Minibinder variants against a DUF4402 domain-containing protein

The binder covers a surface formed by two strands of the target, a DUF4402 domain-containing protein from Bacteriovoracales, together with the loops and hydrophobic side chains around them. It is an 80-residue minibinder with three helices and one short strand. Every complex described here is a computed model, and every binding outcome is a prediction drawn from such models.

Target sequence: MKVLILLLISISSYSKPIKVTQVQDLEFGILVQGDSSKIIPPNSNNPNSAVFDVTGDKNTSYSILLPTQMSISLNGSGSNPIIINNFKSVPAAGANGLLDKKGRQTIGIGATLTSINVTQPPGNYFGTFTVDVIY

Starting binder sequence: MSEKELRELLLKQLSKDYRERRKKEGLDPNEPINAYIVDEYQINKAIDALLEQGIITEEDFEILKKKYKELFAEKDELNQ

A model of the two together, with the target as the first chain:
Amino acid sequence: MKVLILLLISISSYSKPIKVTQVQDLEFGILVQGDSSKIIPPNSNNPNSAVFDVTGDKNTSYSILLPTQMSISLNGSGSNPIIINNFKSVPAAGANGLLDKKGRQTIGIGATLTSINVTQPPGNYFGTFTVDVIY
Amino acid sequence: MSEKELRELLLKQLSKDYRERRKKEGLDPNEPINAYIVDEYQINKAIDALLEQGIITEEDFEILKKKYKELFAEKDELNQ
Repeated sequence: MKVLILLLISISSYSKPIKVTQVQDLEFGILVQGDSSKIIPPNSNNPNSAVFDVTGDKNTSYSILLPTQMSISLNGSGSNPIIINNFKSVPAAGANGLLDKKGRQTIGIGATLTSINVTQPPGNYFGTFTVDVIY
Repeated sequence: MSEKELRELLLKQLSKDYRERRKKEGLDPNEPINAYIVDEYQINKAIDALLEQGIITEEDFEILKKKYKELFAEKDELNQ
């Protein structure tokens, strides 16, 4: 009779690790020294929003963790930083992720670029941020 | 033309100027960046280009020139 119990133990399935891959960065575009703040809404169809693809276990819930803020800097150097804050996502941050029957979901991310100082050096600004996903 | 419409034309011209500069430097003109900050020289060059191309009138040209001259005059005072 104990042989049947051992067969039930063999049904333990592998848990697929959840992972996130960035497929589109935030693009605030061209800005002038002294410009007021600019908002990008969290819409994965918006070419300006960040977009992440999530993969993991089918039909499984997960949590989305967004940063409080990031900075972009002149040539990515860390110099002359401009703050980006008010990160928002669709689906909303927190326990609102749900992988589909193929184990996939796309997250759209928006944020706010704070005002540009009138003395902000001109040039290319970029930086990195992270999005964390957990079961 | 409204100031909002003039700003949209100016941003479009600045985007064109940025892409042309990227090409001249042998870089991908469509490579995404988080932001590109422009200065007074680039603004004035773009406004001049809008007039030269016939996209804006002399009246609209004067409106844009005055707006950004005033903006950058305030900047000069802050930098004393």

In the starting design, binder residues N34 to V38 form backbone hydrogen bonds with target F28, G29 and L31 on one side and target G123 and Y125 on the other. The helices add contacts around this segment. Each mutant is made from the current lead and compared with it, beginning with the starting design. Substitutions are always in the binder, and target residues are marked as such.

The I33R and D39L mutant is a far poorer predicted binder. In the current lead these loop residues flank the strand, with I33 grazing target L26, E27, N124 and Y125, and D39 resting on target P122. The mutant cannot be placed reliably on the target, so there are no new contacts to show which substitution does the harm.

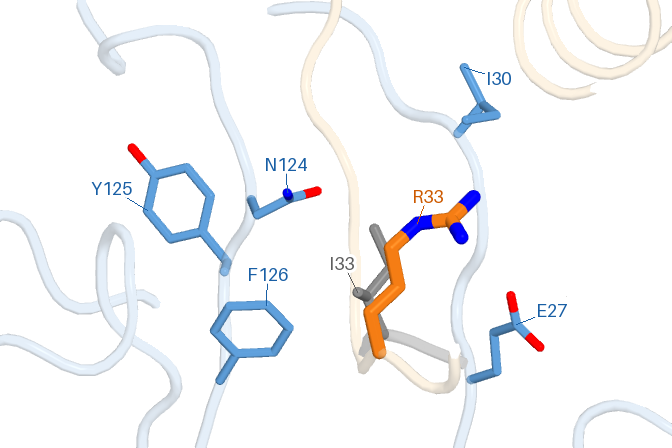
I33R, with the old side chain in gray, the new one in orange, and target E27, I30, N124, Y125 and F126 in blue. In every panel, a dashed line is a polar contact in that particular model; the text goes by what most predictions agree on, which may be fewer bonds.

Combining I37T with I43G also gives a far poorer predicted binder. Strand residue I37 sits among target L31, I82, I116, P122 and Y125, while I43 in the second helix lies against target V32. No dependable bound arrangement emerges for the mutant. Both substitutions remove nonpolar surface from hydrophobic contacts, a plausible cause.

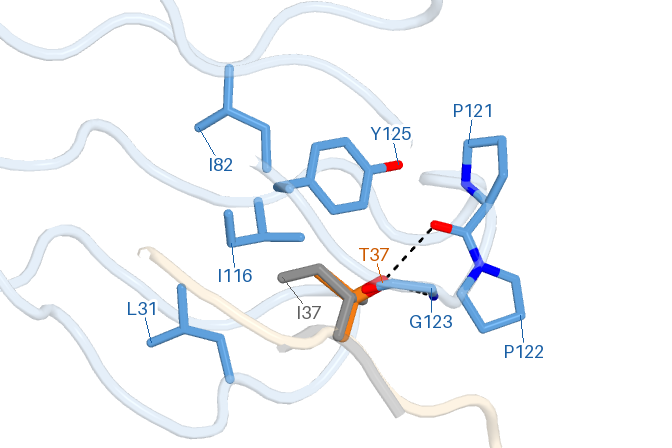
I37T among target L31, I82, I116, P122 and Y125.

With R7P and L78S, predicted binding is about the same, and the starting design stays. Proline in the first helix gives up the salt bridge from R7 to target D35, while position 78 in the third helix only brushes target V118 as either residue. The salt bridge appears dispensable here.

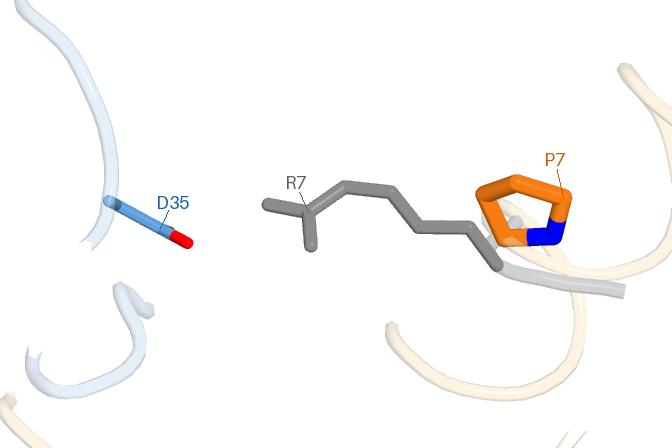
R7P beside target D35.

I37Q with K75M makes a poorer predicted binder. Glutamine keeps the backbone pairing with target G123 and adds hydrogen bonds to target L31 and Q33, but loses target I82 and I116. In the third helix, M75 lies against target V118 and T119 without lysine's hydrogen bond to target Q33. The new polar bonds may not repay the lost hydrophobic contact, though either substitution could contribute.

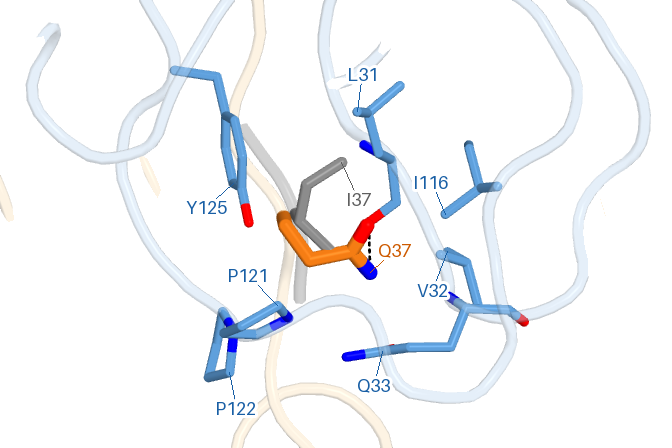
I37Q with target L31, Q33, I116, P121, P122 and Y125.

The Y36L and E74K mutant is a better predicted binder and becomes the current lead. Leucine preserves the strand's backbone bonds to target G29 and L31 and its contact with target I30 and G123, dropping target N124. Binder L11 now also reaches target I30. Position 74, in the third helix, has no lasting target contact before or after its charge reversal, so the contacts leave the source of the gain unclear.

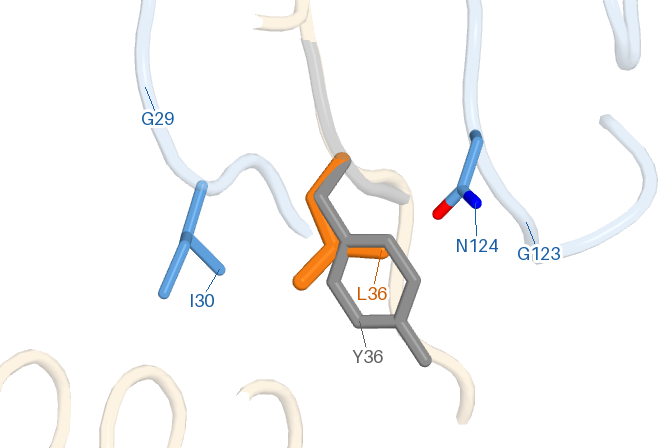
Y36L next to target G29, I30, G123 and N124.

Together, Y18R, I33N and N34V yield a far poorer predicted binder. R18 in the first helix trades tyrosine's packing against target N124 for a hydrogen bond, and N33 bonds to the same residue, which isoleucine only grazed. In the loop, V34 retains the backbone pairing but lacks asparagine's bonds to the backbone of target L26 and G127. Its branched shape may suit the loop badly, but the three effects cannot be separated.

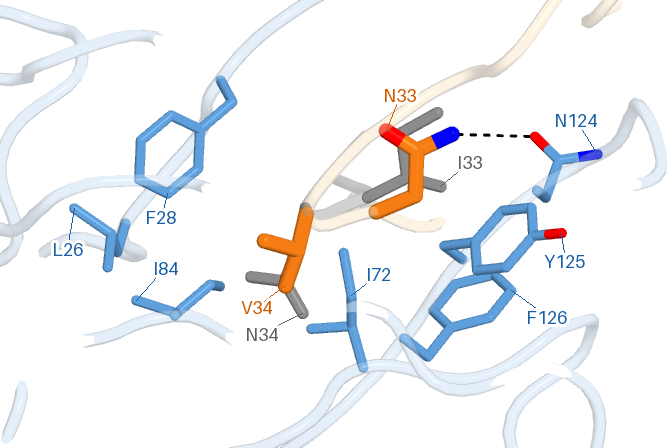
N34V and I33N near target L26, F28, I72, N124 and F126.

A far poorer predicted binder also results from Y18R, V38A and E40Y. Alanine in the strand loses valine's contacts with target I30 and V32 and its backbone bond to target Q33. R18 scarcely reaches target N124, where tyrosine rested, and Y40 in the second helix loses a faint contact with target Q33. Contact thins at all three sites, and the losses may add up.

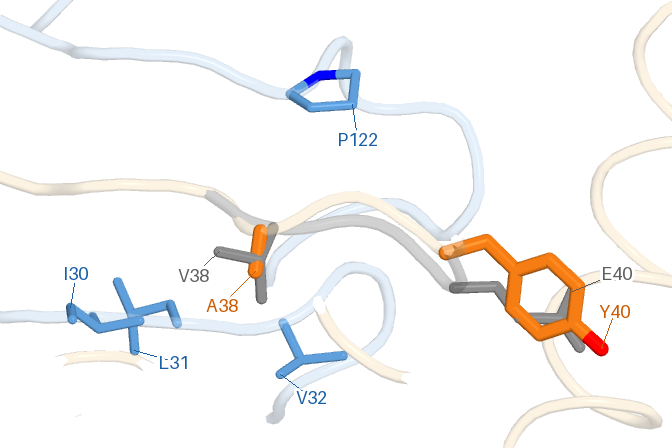
V38A and E40Y with target I30, L31, V32 and P122.

The mutant carrying L36M and K75A is a far poorer predicted binder. Methionine holds the strand's backbone bonds and still meets target I30, but no longer target G123. Alanine stays against target V118 without lysine's hydrogen bond to the backbone of target Q33. These modest changes do not fully explain so large a drop.

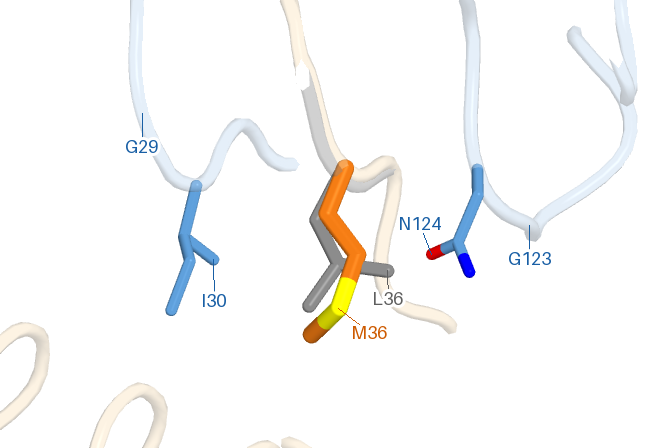
L36M beside target G29, I30, G123 and N124.

I43V and L71T produce a better predicted binder, and both are carried forward in the current lead. The smaller valine maintains the contact with target V32. In the third helix, T71 lightly touches target Q33, G34 and V118, where leucine had no consistent contact, and binder Y18 gains a hydrogen bond to target N124. Smaller side chains may let the helices settle more comfortably, though neither is tested alone.

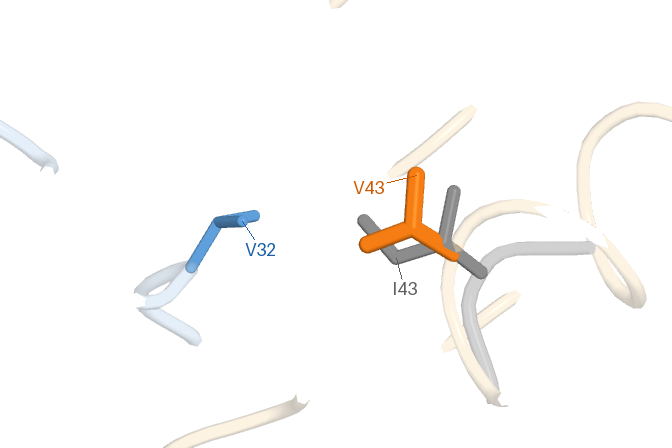
I43V next to target V32.

The N34P and Q42E mutant is neither a better nor a poorer predicted binder, and is not kept. Proline loses the hydrogen bonds to target L26, Y125 and G127 and the contact with target I72, but pairs with target F28 and G29. Neighboring binder I33 gains backbone bonds to target E27 and G29, which may compensate. E42 in the second helix loses only a glancing contact with target P122.

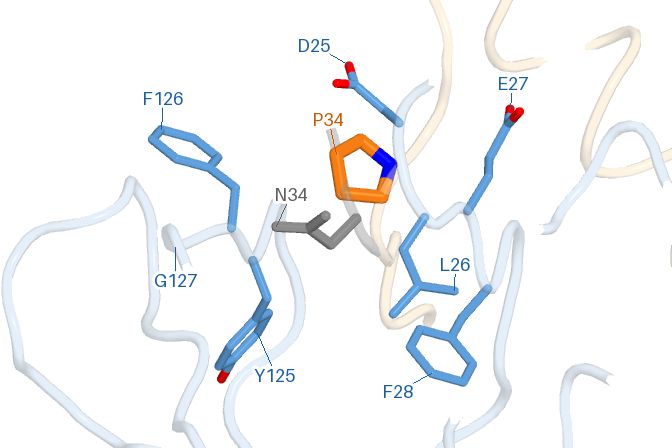
N34P with target D25 to F28 and Y125 to G127.

Introducing L14D, E40P and F72Y leaves a far poorer predicted binder. Aspartate in the first helix hardly meets target I30, which leucine covered, and Y72 in the third helix loses phenylalanine's contact with target V32. P40 now touches that valine instead. Placing a charge beside a hydrophobic patch is probably costly, though the other substitutions may also disturb the helices.

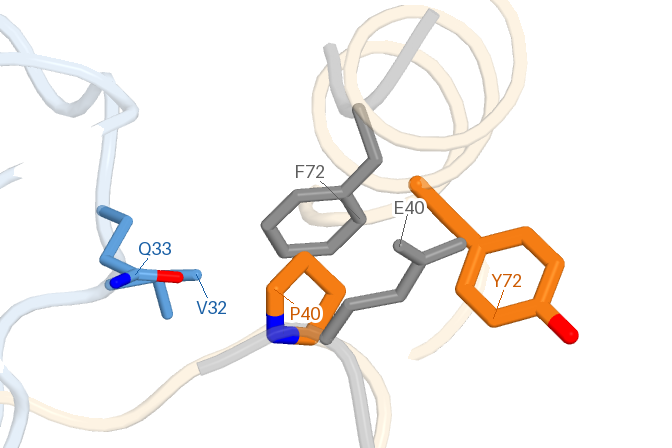
E40P and F72Y near target V32 and Q33.

V38S with T71H is a comparable predicted binder, so the current lead stands. Serine gives up valine's packing against target I30 and V32, yet keeps the backbone pairing with target L31 and Q33 and adds a bond to the former. H71 turns light contacts into a hydrogen bond to the backbone of target Q33 and packing against target G34. Since the earlier A38 lost part of the pairing, the backbone may matter more than bulk at position 38, unless histidine masks a cost.

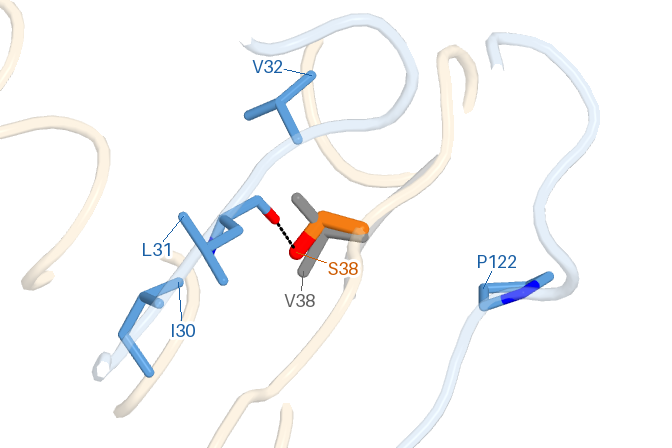
V38S beside target I30, L31, V32 and P122.

The I37Y and V38M mutant is a far poorer predicted binder. Tyrosine remains near most of isoleucine's partners and adds target V32, but loses target I82 and Q120. Methionine keeps target I30 while losing target V32 and the backbone bond to target Q33. Two larger neighboring side chains may keep this end of the strand from seating fully.

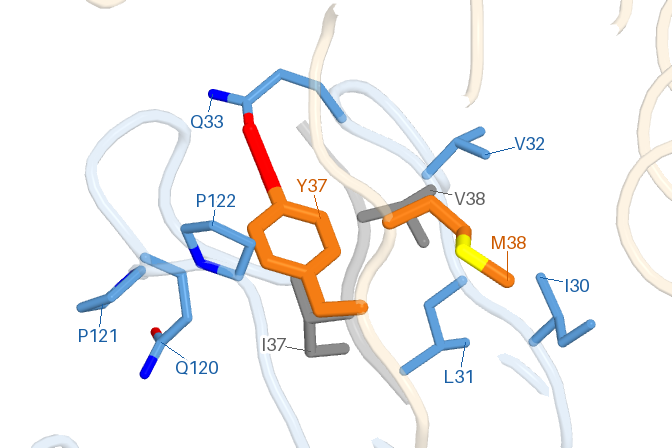
I37Y and V38M with target I30 to Q33 and Q120 to P122.

Pairing S15L with I37F likewise gives a far poorer predicted binder. In the current lead, S15 in the first helix just skims target I30, whereas I37 is surrounded by largely hydrophobic target side chains. The mutant has no trustworthy modeled position. An aromatic ring may be too bulky at position 37, which would agree with the tyrosine mutant, but S15L cannot be excluded.

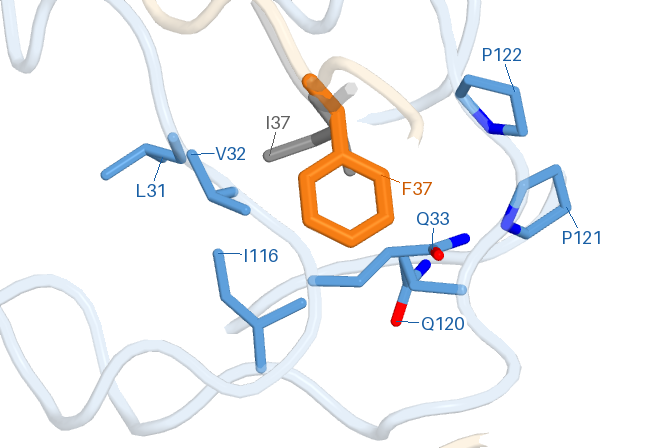
I37F among target L31, V32, I116, Q120 and P122.

With S15E, N34M and L36Y, the design is a better predicted binder, and all three pass into the current lead. Methionine gives up asparagine's side-chain hydrogen bonds, pairs its backbone with target F28 and G29, and reaches target M70 as well as I72 and F126. A long, flexible nonpolar side chain plausibly suits that cluster. E15 makes fuller contact with target I30 than serine did, the restored Y36 regains target N124, and binder Y18 shifts from target N124 to I30. The gain belongs to the combination.

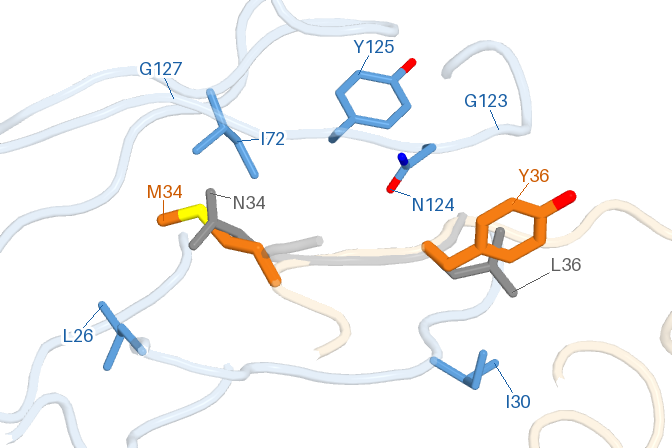
N34M and L36Y with target L26, I30, I72, G123, N124 and Y125.

I33V and A35K make a far poorer predicted binder. V33 keeps the pairing with target G29 and touches target I30, but loses the bond to target E27, and binder P32 leaves target D25 and E27. In the strand, K35 retains alanine's backbone bond to target Y125 and adds side-chain contact with target F28, I72 and Y125. Putting a charge among these largely nonpolar groups may cost more than the added contact returns.

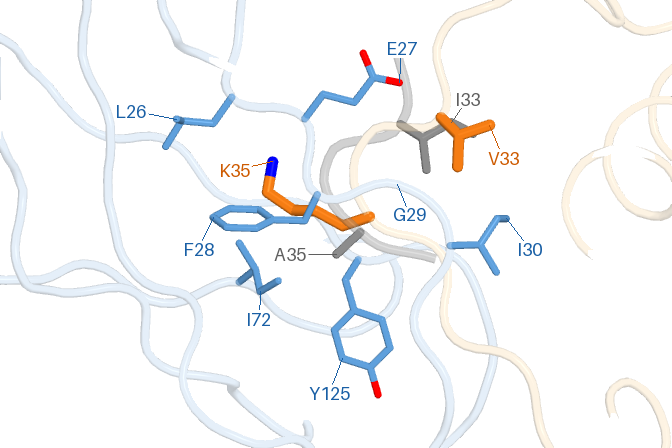
A35K and I33V near target E27, F28, G29, I30, I72 and Y125.

The Y36W and D39Y mutant is a poorer predicted binder. Tryptophan has the same target partners as tyrosine, and Y39 rests on target P122 as aspartate did. Between them, however, binder V38 loses target I30 and its backbone bond to target Q33. The larger rings may displace the end of the strand.

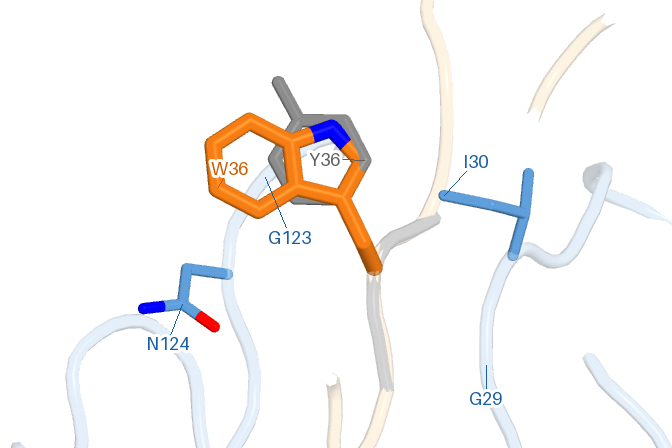
Y36W next to target G29, I30, G123 and N124.

L14F together with T71I gives a poorer predicted binder. Phenylalanine extends leucine's contact with target I30 to target V32, while binder E15 loses its contact with target I30. I71 brushes target Q33 and V118 much as threonine did. Crowding around target I30 is possible, but the contacts offer no clear explanation.

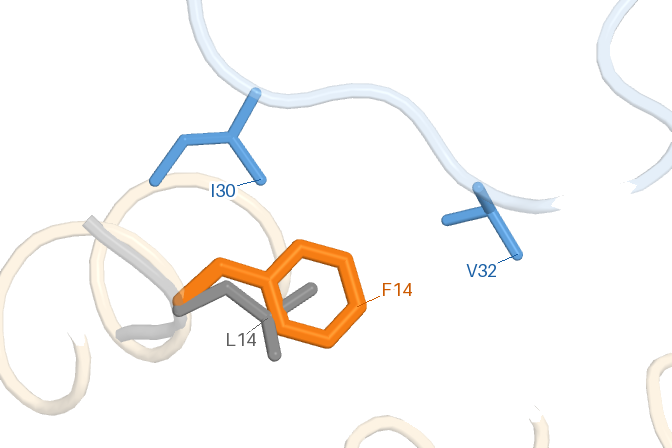
L14F beside target I30 and V32.

The best design of the series is the S15E, N34M and L36Y mutant, a far better predicted binder than the starting design, with a confidently modeled interface. It differs from the start by S15E, N34M, I43V, L71T and E74K, position 36 having returned to tyrosine.

Final binder sequence: MSEKELRELLLKQLEKDYRERRKKEGLDPNEPIMAYIVDEYQVNKAIDALLEQGIITEEDFEILKKKYKETFAKKDELNQ

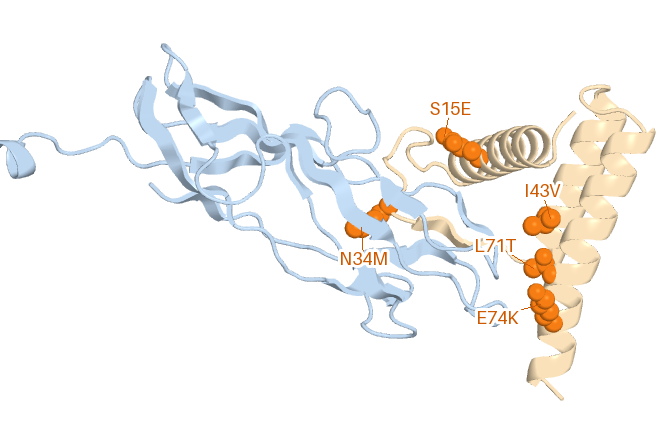
The whole final complex, with the target in pale blue, the binder in pale orange and the side chains that differ from the start as orange spheres.

The predictions favor a binder whose residues 33 to 38 pair through their backbone with both sides of the site, target F28 to Q33 and target G123 to Y125. Side-chain preferences are inferences, because every mutant carries several substitutions. The most consistent is isoleucine at position 37, facing target I116, P122 and Y125, where every mutant with a polar or aromatic replacement fares worse. Position 35 is best left as alanine, and position 36 accepts tyrosine or leucine against target I30. At position 34, methionine reaching target M70, I72 and F126 belongs to the best combination, with asparagine and proline also workable. Position 38 accommodates valine, or serine alongside H71, both of which preserve the backbone bond to target Q33.

Around the strand, the predictions favor covering target I30 and V32 with L14, Y18 and V43, and keeping K75 against target V118, while the salt bridge to target D35 appears optional. They argue against charges at positions 14, 18, 33 and 35, against stripping the side chain from position 43, and against extra bulk at positions 37 to 39 that may loosen the strand's backbone pairing.